The antibody Fv in this series covers a patch of strands, loops and a little helix on Fe2+ transport system protein A from Desulfitobacterium. The surface mixes nonpolar alanine, valine and leucine side chains with charged lysine, arginine and glutamate.

Target sequence: MTTQTLGLPIGNLNGAALVPAAGLMPLAMVTPGEDVKVVSIKGRDNTKRFLENLGFVEGAVIAVVTELAGNVIVSVKDARVAVNKAMATRILTVKA

Starting Fv: VH: QVQLQESGPGLVKPSQTLSLTCSFSGFSMDDYFGGVGWIRQPSGKGLEWLAYINSDGDTYYNPSLKSRLTISKDTSKNQVSLKITSVTAADTAVYFCARIYVHYILYWGQGTLVTVSS VL: DIQMTQSTSSLSASVGDRVTITCRASQRIKERLAWYQQKPGKAVKLLIYYGSYLQSGVPSRFSGSGSGTDYTLTISSLQQEDFATYFCQQLMNGRITFGQGTKLEIK

In silico complex, binder last:
Amino acid sequence: MTTQTLGLPIGNLNGAALVPAAGLMPLAMVTPGEDVKVVSIKGRDNTKRFLENLGFVEGAVIAVVTELAGNVIVSVKDARVAVNKAMATRILTVKA
Amino acid sequence: QVQLQESGPGLVKPSQTLSLTCSFSGFSMDDYFGGVGWIRQPSGKGLEWLAYINSDGDTYYNPSLKSRLTISKDTSKNQVSLKITSVTAADTAVYFCARIYVHYILYWGQGTLVTVSS
Amino acid sequence: DIQMTQSTSSLSASVGDRVTITCRASQRIKERLAWYQQKPGKAVKLLIYYGSYLQSGVPSRFSGSGSGTDYTLTISSLQQEDFATYFCQQLMNGRITFGQGTKLEIK
């Protein structure tokens, strides 16, 4: 992940504004130490299928272990998974 | 703060095209998970979804009305528009603009009454 | 299309009552279910999303539950300002449908 997005608001990725609403938050914005539940994954491409195969399915409970600049390491069914900022932004969550 | 404001003609004659515009503030059409849509409610009746358009430009229409509906967006003006062709008295209703986020309507406009009458 | 059924169209209750409103989907909707409150002269308000999550600013006396096809909205102690019409809503496969609404009236 690069840090060359200096000067842009957090959550402004791929030209879209990242605005938390109604307690819904992209995984990239979740504070470490919180458990969250997957609500939706944006897109219909191979990346979505890849994330689903790793356990990121609607209703799955995810523990965020560490976070750095939107990149996260999470625990999914007791397995640790590294999710970069681009992927983590596509995973919408609520608190578990 | 999120605001959605509907504007429309108030009164439309049968067979004409009804045009509605939603002007909004407090959010952007560029939001990754967001969209804007239209819902209507005839007097004393339930809610009927009409259409919505997502940030990526994908459109979704109520199948029973799809042949008469066109939804479009103007991202630079923070506006979403709906056209309904060949209106009849059955199209008399309050029309709501709605901010849709993923699967839910987060914010509704106040609604604007449109009456179809000769 | 997924039909949403609120079997009760009108419900009479008193301040302080516990009120339950039900909503049934014609097929499973993966908890993609919201509840809305409508009062005359006011904008429609989101109460509950994803089946059971309370929207910010909504009093804690409101709660939602259910899964699969059967969902409920509960008001644990009815207040004067809660007399309104309540709608459930689903969005699956890009299509939105609402329940017929349940009007909650003063007994």
């Amino acid at each position: 992940m690069t840090t060359q997005t200096l000067g842009l608001p957090i959550g402004n990725l791929n030209g879209a504004a990242l605005v938390p609403a109604a307690g819904l938050m992209p995984l990239a914005m979740v504070t470490p130490g919180e458990d969250v539940k997957v609500v939706s994954i944006k897109g219909r491409d191979n990346t979505k299928r890849f994330l689903e195969n790793l356990g990121f399915v609607e209703g799955a409970v995810i523990a965020v272990v560490t976070e750095l600049a939107g990149n996260v390491i999470v625990s999914v069914k007791d397995a640790r998974v590294a999710v970069n900022k681009a992927m983590a932004t596509r995973i919408l969550t609520v608190k578990a | 703060q999120v605001q959605l404001q509907e504007s429309g003609p108030g009164l439309v004659k049968p067979s004409q095209t009804l045009s509605l515009t939603c002007s909004f503030s407090g959010f952007s059409m560029d939001d990754y998970f967001g969209g804007v849509g239209w819902i209507r409610q005839p007097s004393g009746k339930g809610l009927e979804w009409l259409a919505y358009i997502n940030s990526d430009g994908d459109t979704y229409y109520n199948p029973s009305l799809k042949s008469r509906l066109t939804i479009s967006k103007d991202t630079s003006k923070n506006q979403v528009s709906l056209k309904i062709t060949s209106v009849t008295a059955a199209d008399t209703a309050v029309y709501f603009c709605a901010r849709i986020y993923v699967h839910y309507i987060l914010y509704w406009g106040q609604g604007t009454l449109v009456t179809v009458s000769s | 299309d997924i039909q949403m059924t609120q079997s009760t169209s009108s419900l009479s209750a008193s301040v302080g009552d516990r009120v339950t409103i039900t909503c049934r989907a014609s097929q499973r909707i993966k908890e993609r279910l919201a509840w809305y409150q409508q009062k005359p002269g006011k904008a429609v308000k989101l109460l509950i999303y994803y089946g059971s999550y309370l929207q910010s600013g909504v009093p804690s006396r409101f709660s939602g539950s259910g899964s699969g096809t059967d969902y409920t909205l509960t008001i644990s102690s009815l207040q004067q300002e809660d007399f309104a019409t309540y709608f459930c809503q689903q969005l699956m496969n890009g299509r939105i449908t609402f329940g017929q609404g349940t009007k909650l009236e003063i007994k």

Binder residues carry a VH or VL label, and numbering runs sequentially along each chain instead of following an antibody scheme. Each variant is compared with the parent sequence, the best design up to that point. All structures and binding changes come from computational prediction, not measurement.

## VH position 104

How does predicted affinity respond to VH Tyr104→Gln? It rises, and this variant becomes the parent sequence.

Both side chains at this CDR-H3 position only graze target Leu24, so local contacts don't explain the gain. Elsewhere, VH His103 now rests against target Val39, and VL Tyr50 trades its packing against target Lys37 and Val94 for a hydrogen bond to target Glu58. VL Tyr53 loses its hydrogen bond to target Lys37.

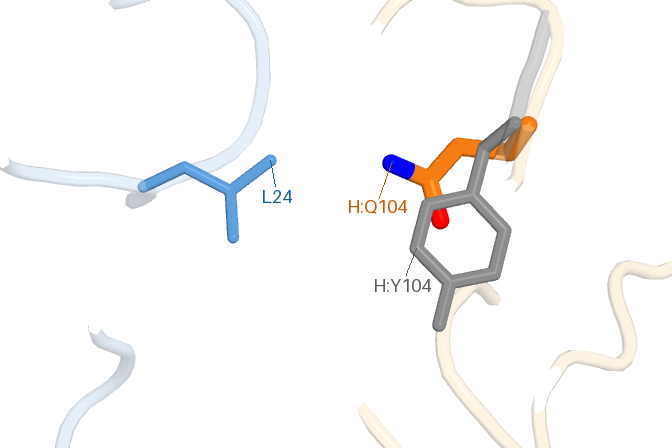
VH Tyr104→Gln beside target Leu24, with the old binder laid onto the new pose, the old side chain in gray, the new one in orange and the target in blue. Only one of the repeated predictions is pictured each time, with dashes for its possible hydrogen bonds; a bond that most other predictions lack is treated as absent in the text.

## VH position 102

Would you keep VH Val102→Leu or drop it? Drop it, because predicted binding suffers badly.

In the parent sequence, this CDR-H3 valine sits against target Leu92. Leucine is also nonpolar, but it is longer and branches farther from the backbone, which may be awkward in a snug space. The variant cannot be placed reliably on the target, so that explanation remains a guess.

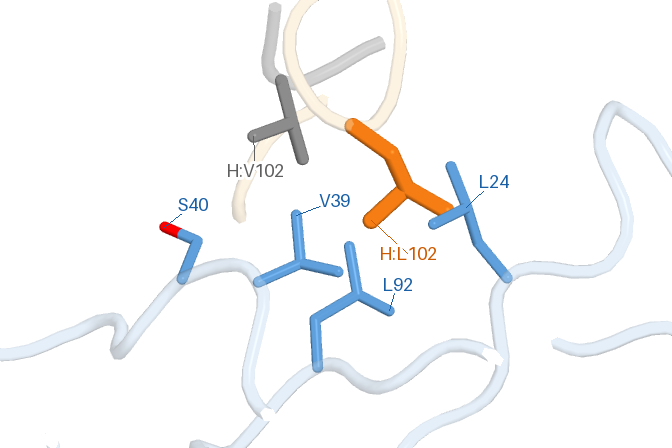
VH Val102→Leu laid onto the earlier pose, with target Leu24, Val39, Ser40 and Leu92.

## VH position 103

Is VH His103→Tyr better than the parent sequence, worse or the same? It is predicted to bind better, and the swap carries forward.

Histidine at this CDR-H3 position lies against target Val39. Tyrosine keeps that contact and adds a hydrogen bond to the same residue's backbone, so its longer reach probably helps. VH Phe33 also picks up a contact with target Ser40.

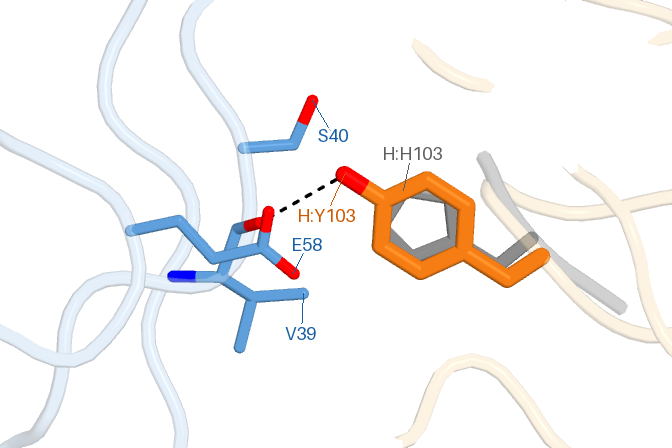
VH His103→Tyr with target Val39, Ser40 and Glu58.

## VH position 101 and VL position 30

What does VH Tyr101→His/VL Lys30→Gly do to predicted affinity? It lowers it, so the parent sequence stays.

VH Tyr101, in CDR-H3, touches target Ala21, Leu24 and Leu92, whereas the smaller, more polar histidine reaches only the leucines. In CDR-L1, glycine gives up the lysine's faint contact with target Glu58. A new salt bridge between VL Glu31 and target Lys37 evidently does not compensate. Reduced nonpolar coverage is a plausible cause, but either swap could be responsible.

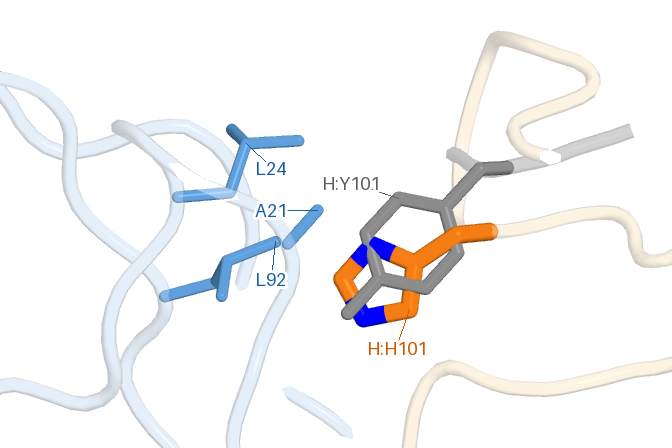
VH Tyr101→His with target Ala21, Leu24 and Leu92.

## VL position 50

Should VL Tyr50→Phe stay or go? It goes, as modelled binding is far weaker.

This CDR-L2 tyrosine lies against target Val39 and Glu58 and forms a hydrogen bond with the glutamate. Phenylalanine lacks only the hydroxyl, yet the variant has no dependable bound structure. That suggests the hydroxyl's bond is an important anchor.

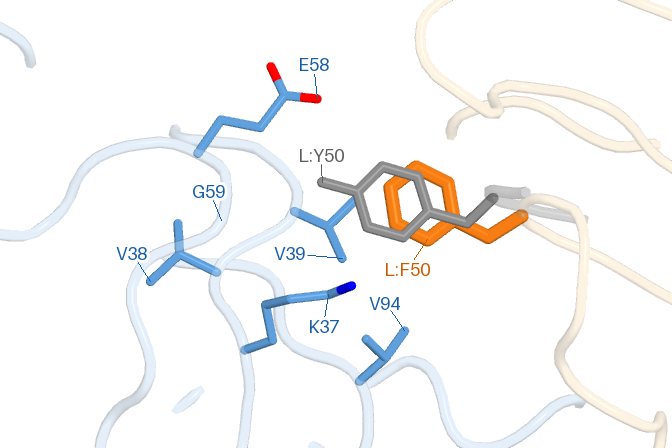
VL Tyr50→Phe with target Lys37, Val39, Glu58 and Val94.

## VH position 30

Does VH Asp30→Ala make binding better, worse or no different? Predicted binding is about the same, and the swap is not adopted.

Neither residue makes a lasting target contact from this CDR-H1 position, which may be why the charge is dispensable. VH Phe33 gains a contact with target Ile91, without apparent benefit.

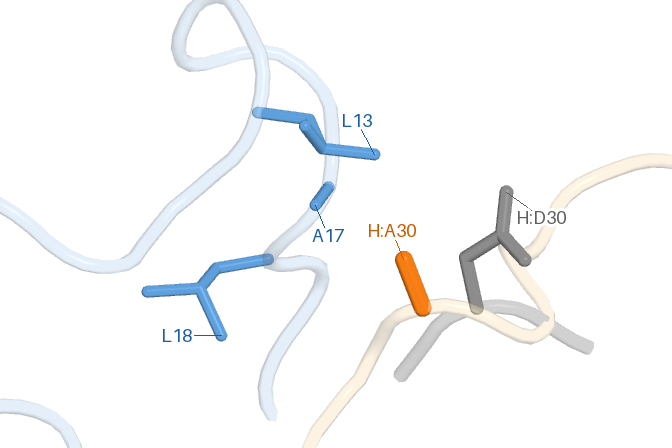
VH Asp30→Ala with target Leu13, Ala17 and Leu18.

## VH positions 30 and 32

How does predicted affinity change with VH Asp30→Ala/VH Tyr32→Ile? It rises, and both CDR-H1 swaps enter the parent sequence.

VH Tyr32 rests against target Lys42 and Thr89. Isoleucine instead meets target Lys42 and Arg90, and its backbone forms a hydrogen bond to that lysine. VH Ala30 merely brushes target Ala17, where aspartate has no steady contact.

Since the alanine swap alone changes little, isoleucine probably supplies the gain. An aliphatic side chain may fit well along the hydrocarbon stems of lysine and arginine.

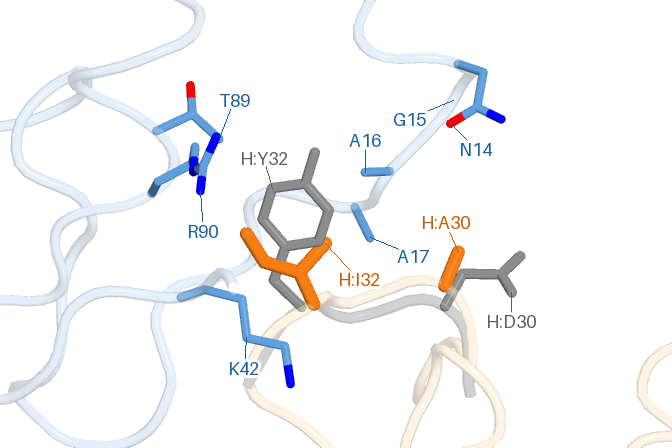
VH Asp30→Ala/VH Tyr32→Ile with target Ala17, Lys42, Thr89 and Arg90.

## VH position 33

Is VH Phe33→Met one to keep or one to drop? Drop it, since expected binding weakens sharply.

The CDR-H1 phenylalanine spans target Ser40, Lys42, Arg90 and Leu92, of which methionine retains only Lys42 and Leu92. VH Asp56 also loses its salt bridge to target Lys42, VH Val102 shifts from target Leu92 to Leu24, and VL Tyr49 gains contact with target Gly23. A broad, rigid ring seems to organize this region in a way a flexible chain cannot.

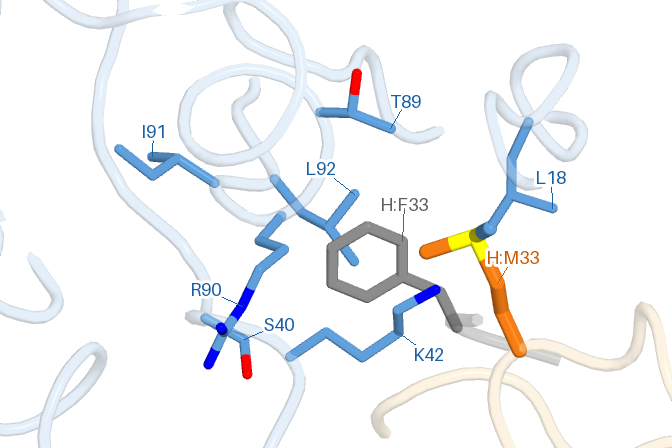
VH Phe33→Met with target Ser40, Lys42, Arg90 and Leu92.

## VH position 54

Does VH Asn54→Asp rank above, below or level with the parent sequence? It is roughly level in predicted binding and is not carried forward.

The CDR-H2 asparagine only skims target Lys42, while aspartate forms a salt bridge with it. That lysine already pairs with VH Asp56, so another acidic partner may add little.

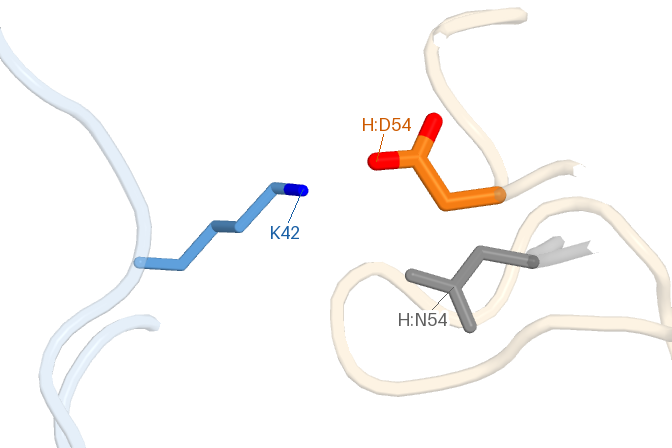
VH Asn54→Asp with target Lys42.

## VH position 31

What happens to predicted affinity with VH Asp31→Ile? It falls steeply, and the aspartate stays.

This CDR-H1 position has only glancing contacts, with target Ala17 and Val19 before the swap and Ala17 and Leu18 after it. The larger changes lie elsewhere. VH Ile32 stops packing against target Lys42, VH Phe33 leaves target Arg90, and the salt bridge from VH Asp56 to target Lys42 breaks.

VH Phe33, Val102 and Leu106 gain contacts with target Leu18, Leu24 and Ala22, respectively, apparently a poor exchange. The aspartate may help hold its loop in position.

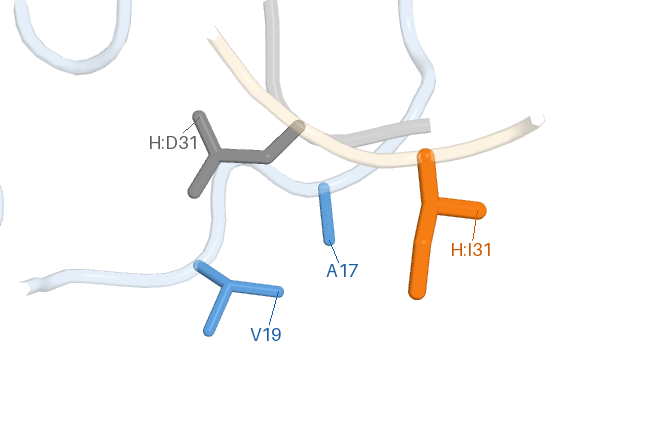
VH Asp31→Ile with target Ala17 and Val19.

## VL position 50 again

Would you take VL Tyr50→Arg or leave it? Leave it, because computed binding is much worse.

Arginine makes a salt bridge with target Glu58 in place of the hydrogen bond, but forfeits the ring's packing against target Val39 and Glu58. VH Asp58 loses its salt bridge to target Arg44, while VL Tyr49 gains a hydrogen bond to the backbone of target Ala22. Together with the phenylalanine result, this suggests the site needs both ring and hydroxyl.

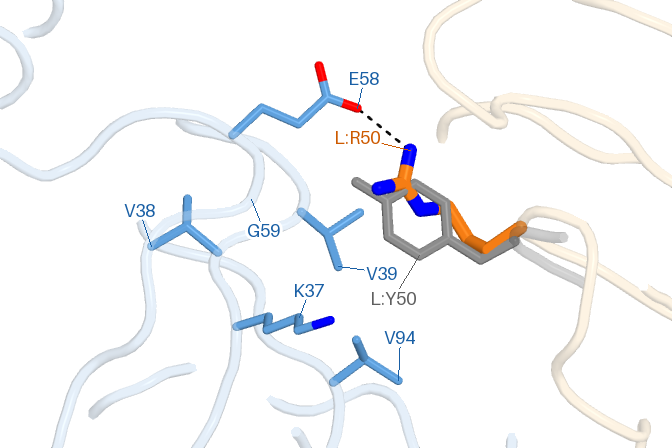
VL Tyr50→Arg with target Lys37, Val39, Glu58 and Val94.

## VH position 32

Is VH Ile32→Met better, worse or the same for binding? The prediction is about the same, so isoleucine remains.

Methionine still lies against target Lys42 and Arg90, though the backbone hydrogen bond to the lysine disappears. VL Tyr49 gains one to the backbone of target Ala22. The shared aliphatic packing may therefore matter more here than the lost bond.

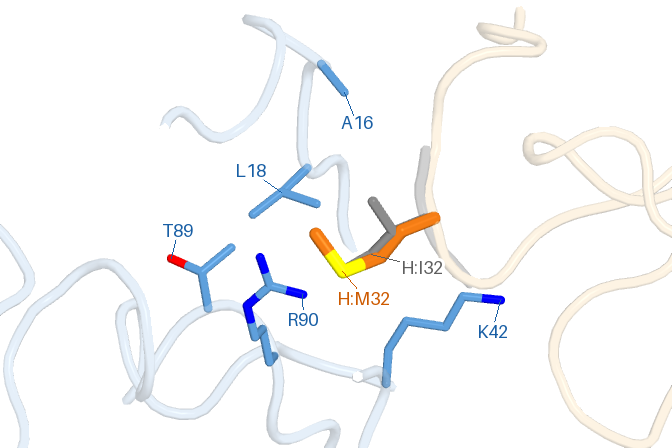
VH Ile32→Met with target Lys42, Thr89 and Arg90.

## VH positions 30 and 54

What is the effect of VH Ala30→Asp/VH Asn54→Asp? Predicted affinity holds steady, and neither swap is adopted.

Restoring VH Asp30 removes a light touch on target Ala17. VH Asp54, like the asparagine it replaces, only grazes target Lys42 this time. Its earlier salt bridge thus looks like an inconsistent feature.

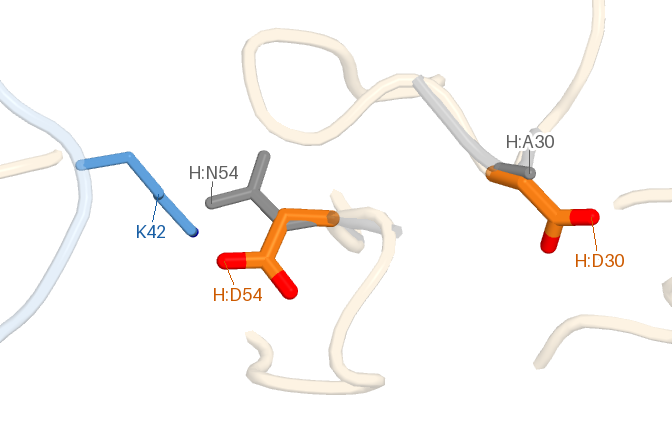
VH Ala30→Asp/VH Asn54→Asp with target Lys42, the old binder laid onto the new pose.

## VH position 30 again

Would you keep or drop VH Ala30→Leu? Either would do, as predicted binding hardly shifts, and the parent sequence retains alanine.

Leucine loses alanine's slight contact with target Ala17 and finds no stable partner. Extra nonpolar bulk seems to offer nothing at this edge of the interface.

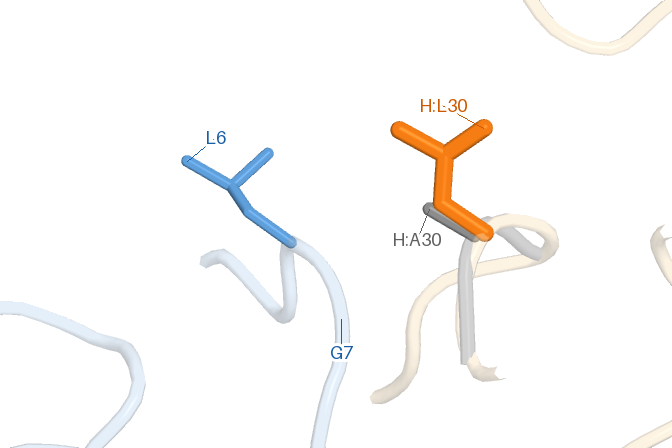
VH Ala30→Leu with target Leu6 and Gly7, the old binder laid onto the new pose.

## VL positions 53 and 55

Does VL Tyr53→Leu/VL Gln55→Ala bind better, worse or the same? Worse, by prediction, so both CDR-L2 swaps are set aside.

Leucine preserves the tyrosine's contact with target Val94 but has no hydroxyl to bond to the backbone of target Lys95. Alanine loses the glutamine's marginal contact with target Ala22, and the binder shifts on the target. The missing hydrogen bond may contribute, though the two swaps' effects cannot be separated.

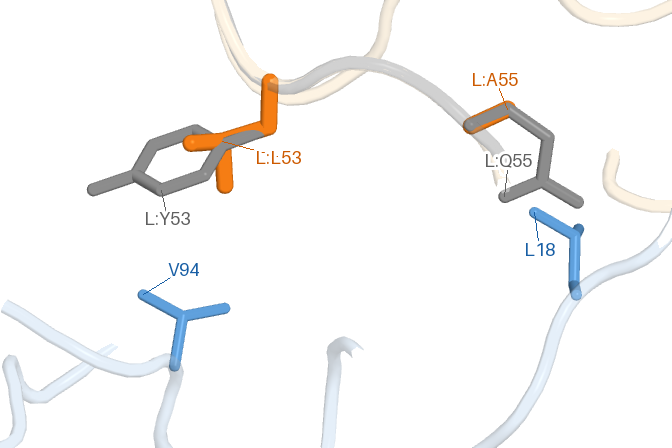
VL Tyr53→Leu/VL Gln55→Ala with target Leu18 and Val94, the old binder laid onto the new pose.

## VH position 33 and VL position 53

How does predicted affinity fare with VH Phe33→Arg/VL Tyr53→Arg? It falls a long way, and the parent sequence stands.

VH Phe33 normally covers target Ser40, Lys42, Arg90 and Leu92, while VL Tyr53 engages target Val94 and the Lys95 backbone. Both swaps replace a ring with a positive charge near basic residues, so repulsion and lost packing are plausible. No trustworthy complex emerges to confirm this, and neither swap can be singled out.

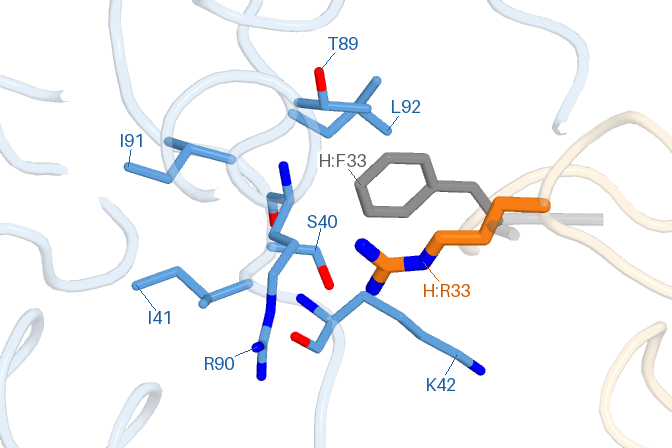
VH Phe33→Arg laid onto the earlier pose, with target Ser40, Lys42, Arg90 and Leu92.

## What the predictions favor

The best design carries VH Asp30→Ala/Tyr32→Ile/His103→Tyr/Tyr104→Gln. It has a confidently modelled interface and is predicted to bind far better than the starting Fv.

Best design: VH: QVQLQESGPGLVKPSQTLSLTCSFSGFSMADIFGGVGWIRQPSGKGLEWLAYINSDGDTYYNPSLKSRLTISKDTSKNQVSLKITSVTAADTAVYFCARIYVYQILYWGQGTLVTVSS VL: DIQMTQSTSSLSASVGDRVTITCRASQRIKERLAWYQQKPGKAVKLLIYYGSYLQSGVPSRFSGSGSGTDYTLTISSLQQEDFATYFCQQLMNGRITFGQGTKLEIK

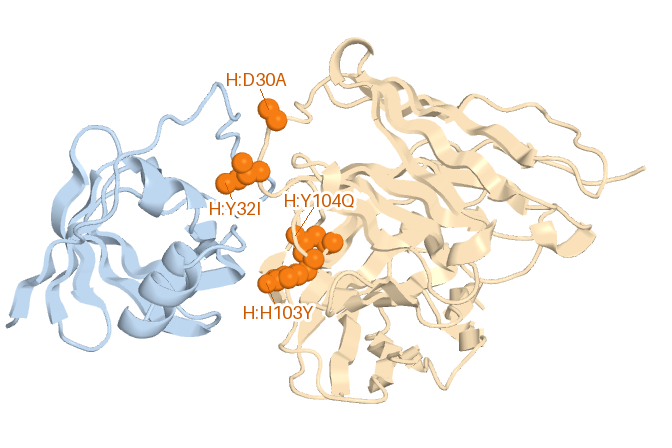
The whole final complex, with the target in pale blue, the binder in pale orange and the side chains that differ from the start as orange spheres.

Around target Lys42 and Arg90, the predictions favor phenylalanine at VH 33 beside isoleucine or methionine at VH 32. Nearby, the acidic VH Asp56 and Asp58 pair with target Lys42 and Arg44. Target Leu92 is covered by VH Tyr101 and a compact valine at VH 102.

Tyrosines that both pack and form hydrogen bonds suit this surface: VH Tyr103 at target Val39, VL Tyr50 at target Val39 and Glu58, and, less certainly, VL Tyr53 at target Val94 and Lys95. Glutamine is preferred to tyrosine at VH 104, and aspartate to isoleucine at VH 31, although neither position makes much contact.

VH positions 30 and 54 tolerate the swaps tried. The predictions argue against replacing the interface's aromatic rings, enlarging VH Val102 to leucine, removing the hydroxyl of VL Tyr50, or trading its packing for a salt bridge.